The target is an ABM domain-containing protein from Pseudovibrio.

Target sequence: MTDQVIEIAPFHLSPDRSESELLEASERFQKEFLEEFDGFVRRSLVKHEDGAYADIVTWATGAASKAAVAAAGKHAAGQAYFSLLDVSKEHAPRKAGAMEFFSVVGTYG

Starting minibinder: SEEERKRYLNEELEAIKDRAREYHREGKIRNWQAVMIIGDAYMLMDDPNATEEDVEELLEELEEIVEENEEAAEATGESPAAQ

This is the structural model for those sequences.
Amino acid sequence: MTDQVIEIAPFHLSPDRSESELLEASERFQKEFLEEFDGFVRRSLVKHEDGAYADIVTWATGAASKAAVAAAGKHAAGQAYFSLLDVSKEHAPRKAGAMEFFSVVGTYG
Amino acid sequence: SEEERKRYLNEELEAIKDRAREYHREGKIRNWQAVMIIGDAYMLMDDPNATEEDVEELLEELEEIVEENEEAAEATGESPAAQ
């Protein structure tokens, strides 16, 4: 418990993709990859007021999180999920002392 | 120094992210492939134990993806990064 980590993975949807498509791929990614991956604890898919999303994932260890990142793109459900994301956009780096608020659009685990 | 070493590695990682975006814009890699490389780069930037070899391997992986997509396109007559 004391070595758990939280991964915060911000992203935008590609402009021709919908939240409905995202939620469907998100459920597949959860069921086929994340739930089966050793060290997964819990996940929230959240949406910022500016329309950006983020996956907030708790992992049992930092090693588990790193292994999961390395493996996700090689899994069909991960590829399907990643195909919805807009790679051309940068998220603004978080600023020290700033609060940000997200709506929860999916809860898993 | 460790600060100079890490700063250098992070500059290389920023360049790898930019290259992945450029390759994607040019149609040489698929969207999910770019996401994967960029995510790996962020992971290495956050890792205090990342080495020059780790960064070189990531760049090699990106270049291999481009080559594999070009070979697949030649075999089928499709664009390298058709999704």

Every structure and binding outcome described here came from computation, not from experimental measurement.

The first trial made the change N31R in the binder's second helix, where N31 hydrogen-bonded to the target backbone at F82, S83 and L85 and rested against S83. The variant's predicted binding was on par with that of the starting design, which remained the working design. R31 kept the backbone bond at S83 and reached out to hydrogen-bond with the target's S14 and form a salt bridge with D16. Those gains may have been offset by the lost backbone bonds and the nearby positive charge of the target's R17.

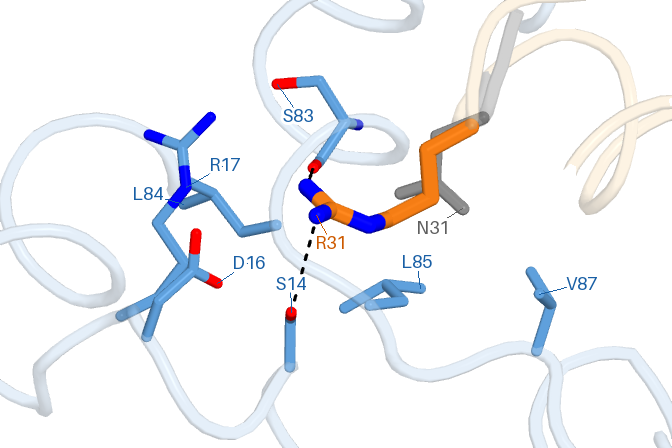
N31R near the target's S14, D16, R17, S83 and L85, with the old side chain gray, the new one orange and target residues blue. Here and below, any dashes link polar atoms that lie close in one sampled model; the text goes by what most predictions agree on, which may be fewer bonds.

Trial 2 introduced V35R on the same helix, replacing a valine that lay against the target's F82 and L85. Predicted affinity was far lower than the working design's, and the change was dropped. The variant could not be placed on the target with confidence. A long, charged side chain probably had no room against this nonpolar patch.

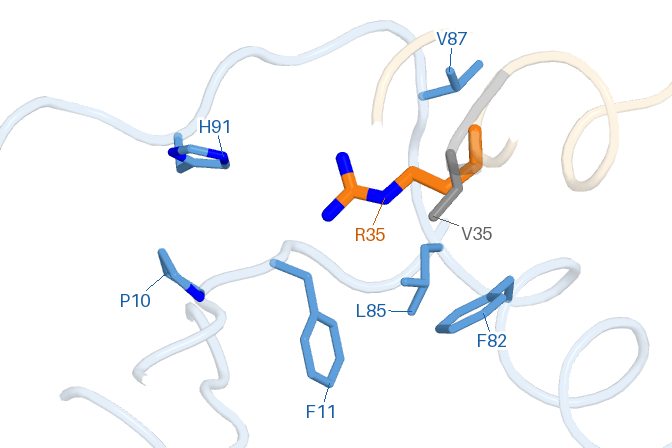
V35R with the target's F11, F82, L85 and V87.

Trial 3 tested Q83M at the binder's C-terminus, where the glutamine had no lasting contact with the target. Carrying Q83M, the binder was predicted to bind like the working design, and the change was not kept. The methionine found no steady partner either, suggesting that the tail lay outside the interface.

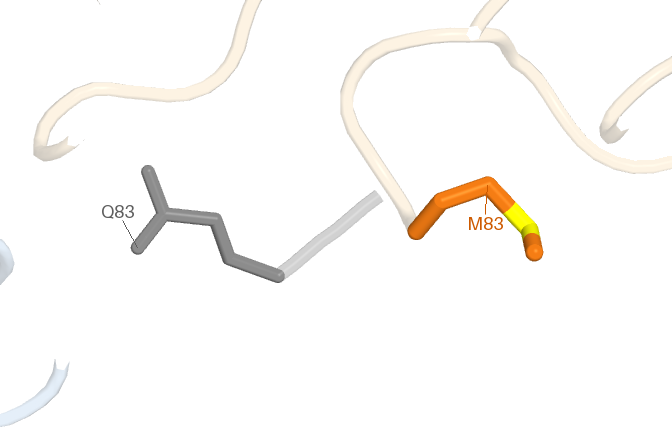
Q83M, with the old binder laid onto the new pose and no target residue close enough to draw.

Trial 4 put an acid, N31E, in place of the asparagine that bonded to the target backbone at F82, S83 and L85. Introducing it gave looser predicted binding, so N31 stayed. No reliable pose emerged. Glutamate cannot donate hydrogen bonds to backbone carbonyls, and its charge may have been unwelcome near them and the target's D16.

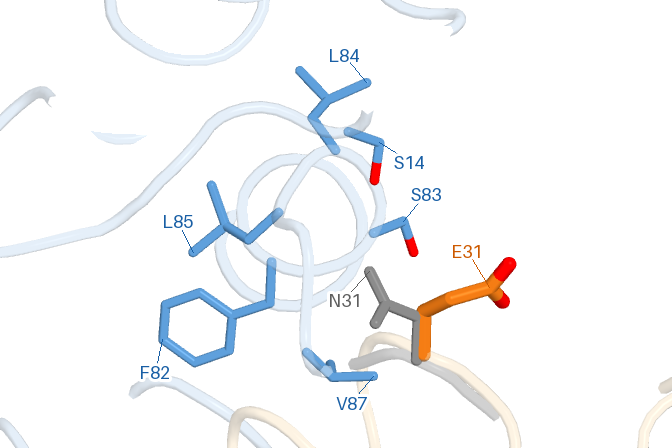
N31E with the target's S14, F82, S83 and L85.

Trial 5 lengthened that same backbone-bonding amide with N31Q. Compared with the working design, this produced equivalent predicted binding and was set aside. Q31 retained bonds to the target backbone at S83 and L85, added one to S14, and leaned on S83 and V87. A flexible hydrogen-bond donor could evidently stand in for asparagine.

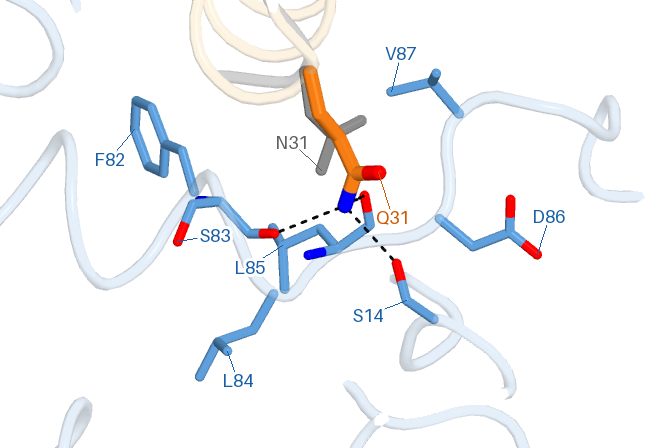
N31Q with the target's S14, S83, L85 and V87.

Trial 6 made the change M43I farther along the binder's second helix, where methionine packed against the target's K66 and V69. The variant's computed binding matched that of the working design, which kept M43. Isoleucine held on to V69 alone, so the packing against K66 seemed dispensable.

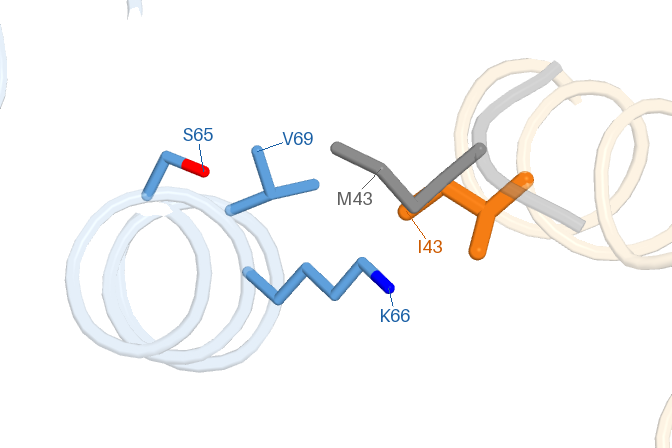
M43I with the target's S65, K66 and V69.

Trial 7 applied Y42H to a binder tyrosine that had no consistent contact with the target. Predicted affinity was similar to the working design's, and Y42 stayed. The histidine only grazed the target's E90, probably too lightly to matter.

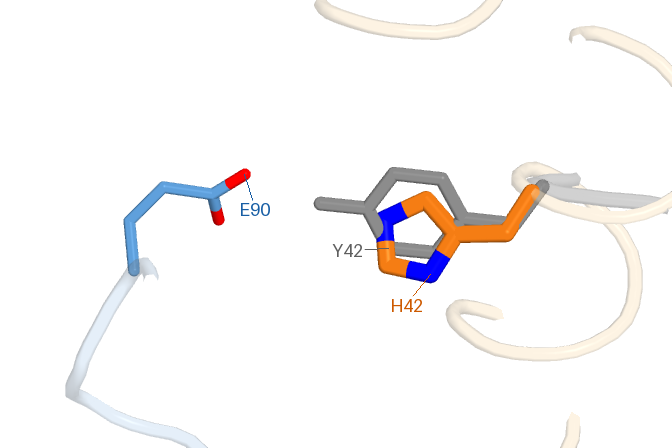
Y42H with the target's E90.

Trial 8 tried N31Y, putting an aromatic ring where asparagine met the target backbone at F82, S83 and L85. With this change, the binder was expected to bind far worse than the working design, and it was discarded. Its position on the target was uncertain. The rigid ring was probably too bulky for a site that had accepted the more flexible glutamine and arginine.

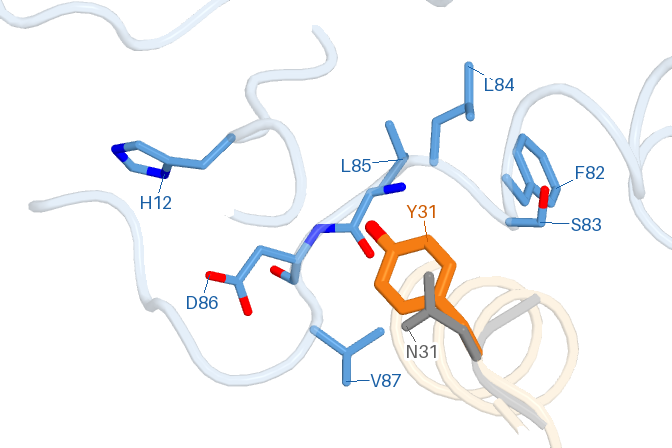
N31Y laid onto the earlier design's pose, with the target's F82, S83, L85 and V87.

Trial 9 introduced D40M in the binder's second helix, where the aspartate just brushed the target's V69 and A70. Predicted binding became tighter, and this variant became the working design. M40 itself only skimmed V69, so new packing did little to explain the gain. Removing a charge from beside a nonpolar surface was the likelier benefit.

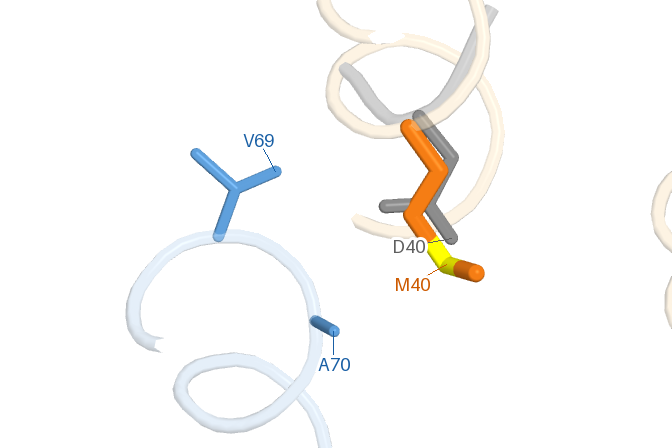
D40M with the target's V69 and A70.

Trial 10 made the change W32Y to a binder tryptophan that now lay against the target's G73, Q79 and F82. Relative to the working design, it produced tighter predicted binding and was carried forward. Y32 kept Q79 and F82 but left G73, while the binder's M36 gained packing on the target's K74 and its E61 formed a salt bridge with that lysine. The smaller ring may have let the binder settle more closely against this target helix.

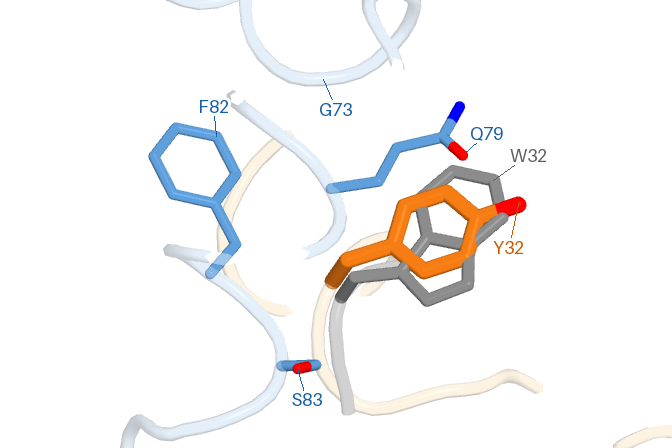
W32Y with the target's G73, Q79 and F82.

Trial 11 used V35A to trim the binder valine, which by then touched the target's F82, L85 and V87. The variant's modelled binding was level with that of the working design, so V35 remained. A35 contacted only F82, but the binder's M36 shifted onto F82 too, and its R21 gained a bond to the target backbone at V87. Such adjustments may have compensated at a position that tolerated a smaller side chain but not arginine.

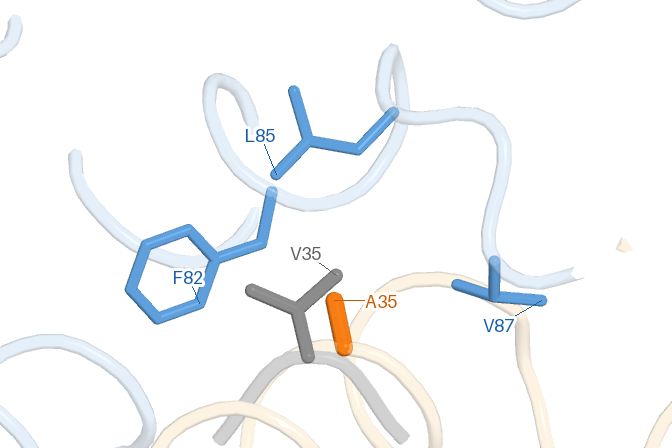
V35A with the target's F82, L85 and V87.

Trial 12 tested G39R, one helical turn beyond V35, where the binder's glycine made only a glancing contact with the target's V69. Predicted affinity was higher than the working design's, and the change was adopted. R39 packed against the target's F82 and formed a salt bridge with E90, while the binder's I38 and Y42 gained contacts with E90 and H91, respectively. Arginine probably filled the space above the glycine, with its stem on the aromatic ring and its tip near an acidic loop.

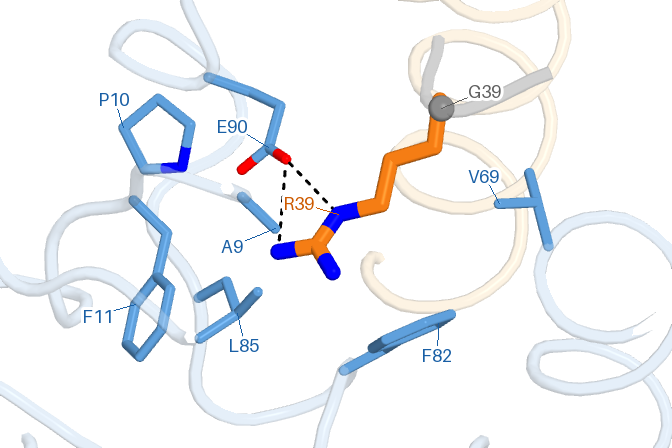
G39R with the target's V69, F82, L85 and E90.

Trial 13 made the change Y32L, replacing the binder ring that rested on the target's Q79 and F82. Carrying leucine, the binder was predicted to bind far worse than the working design, so Y32 stayed. L32 touched the same residues, although the binder's N31 lost its packing on the target's S83 and M36 lost K74. These shifts only partly explained so large a drop; a flat aromatic face may have seated this region in a way leucine could not.

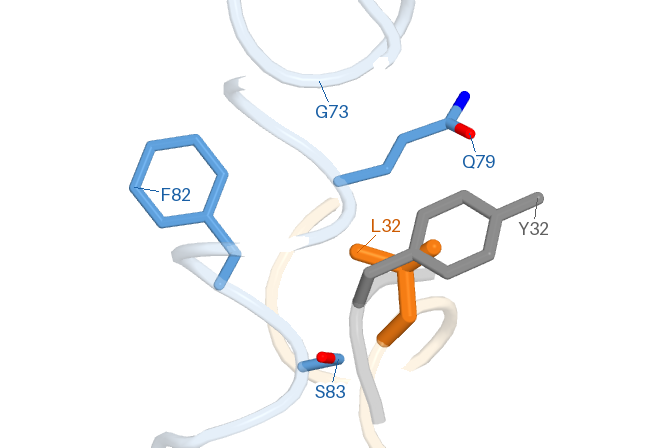
Y32L with the target's G73, Q79, F82 and S83.

Trial 14 introduced Y42N, at a binder tyrosine that now packed on the target's H91 and A92 and bonded to the A92 backbone. Predicted binding held steady, and the change was not taken up. N42 had only faint contact with the target's E90, H91 and A92, and the salt bridge to E90 passed from the binder's R39 to its K17. Neither the tyrosine's contacts nor that particular charge pair appeared essential.

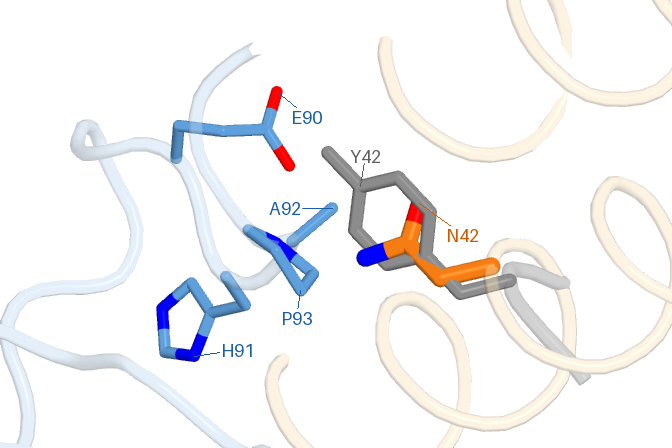
Y42N with the target's E90, H91 and A92.

Trial 15 applied R39L to the binder arginine that lay on the target's F82 and paired with E90. Against the working design, it produced looser predicted binding, and R39 was retained. L39 packed on the target's V69 and F82, and the binder's K17 and R21 took over pairing with E90, yet its M36 lost the target's K74 and I38 lost E90. Nonpolar bulk alone seemed insufficient, perhaps because it lacked arginine's reach and polar tip.

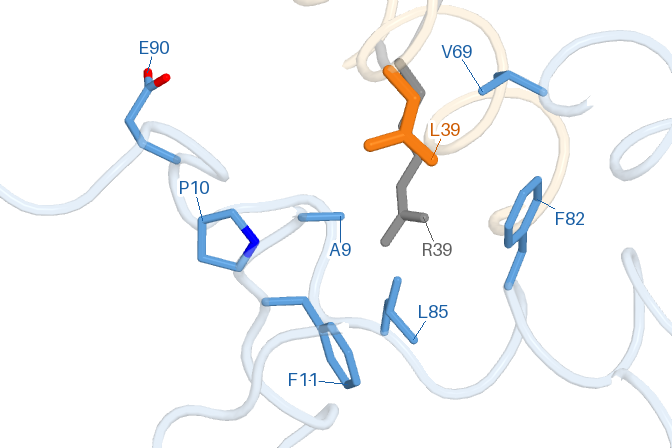
R39L with the target's V69, F82 and E90.

Trial 16 tested Y32I, again replacing the binder tyrosine that sat on the target's Q79 and F82. The variant's predicted binding was far weaker than that of the working design, and it was rejected. I32 still reached both residues, but the binder's N31 lost its packing on the target's S83 and V87, and M36 again lost K74. Together with the leucine result, this suggested a need for an aromatic ring rather than general hydrophobicity.

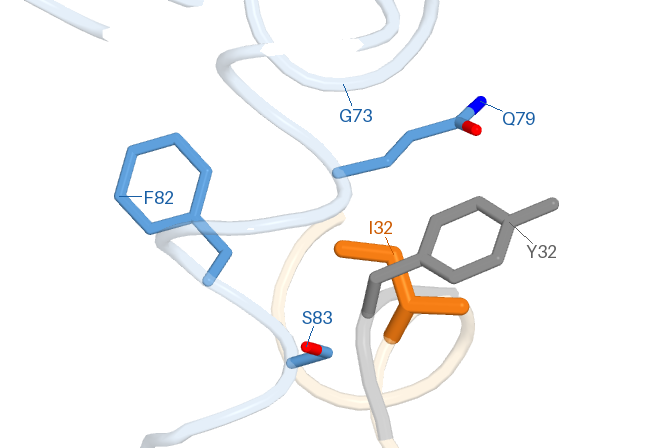
Y32I with the target's G73, Q79, F82 and S83.

Trial 17 revisited N31R, now with Y32, R39 and M40 in place and N31 bonding to the target backbone at S83 and L85 while packing on S83 and V87. Predicted affinity was higher than the working design's, and the change was kept. R31 packed on S83 and bonded to the L85 backbone, without its earlier contacts to the target's D16 and R17. The binder's K17 replaced R39 as the partner of the target's E90, and its R21 bonded to the V87 backbone. The contacts did not clearly explain the gain, but the contrast with the first trial suggested that arginine's value depended on the intervening changes.

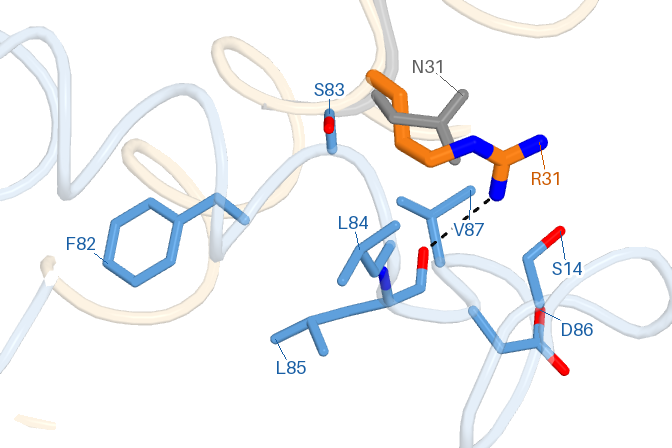
N31R with the target's F82, S83, L85 and V87.

Trial 18 made the change Y42L, where the binder's tyrosine hydrogen-bonded to the target's E90 and packed on H91. Carrying leucine, the binder was expected to bind like the working design, which kept Y42. L42 merely brushed E90. As with histidine and asparagine, the result suggested that this position contributed little.

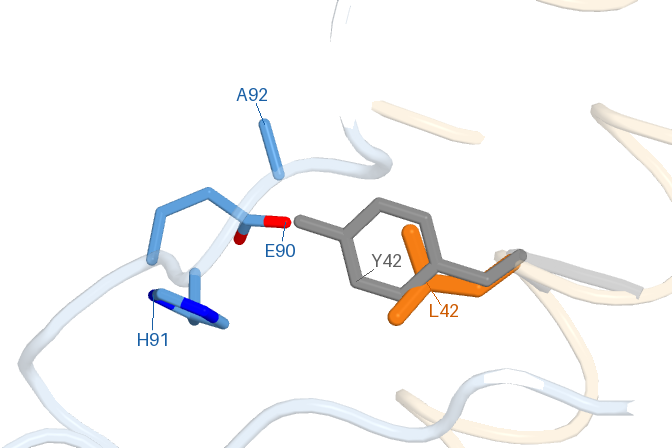
Y42L with the target's E90, H91 and A92.

The best design overall came from trial 17 and combined D40M, W32Y, G39R and N31R. It had a confidently modelled interface and was predicted to bind far better than the starting design.

Final sequence: SEEERKRYLNEELEAIKDRAREYHREGKIRRYQAVMIIRMAYMLMDDPNATEEDVEELLEELEEIVEENEEAAEATGESPAAQ

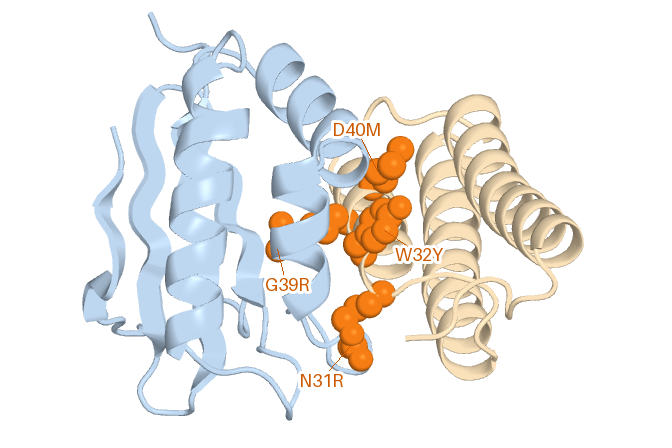
The whole final complex, with the target pale blue, the binder pale orange and side chains that differ from the start shown as orange spheres.

The predictions favored a binder whose second helix covered the target's F82, with positions 31, 32, 35 and 39 carrying the interface. Position 32 needed an aromatic ring against the target's Q79 and F82: tyrosine did better than tryptophan, and leucine and isoleucine were very costly. Position 31 called for a flexible hydrogen-bond donor toward the target backbone around S83 and L85, with arginine preferred once the other changes were present; glutamate and especially tyrosine were disfavored. Position 35 suited a small nonpolar residue, valine or alanine, and not arginine. Position 39 preferred arginine to glycine or leucine, although the target's E90 could also pair with the binder's K17.

Toward the edge, methionine was favored over aspartate at binder position 40, beside the target's V69 and A70. The changes tried at binder positions 42, 43 and 83 made little predicted difference. The final model also placed the binder's D47 and E61 in salt bridges with the target's K66 and K74, but neither acid was varied, so their importance remained untested.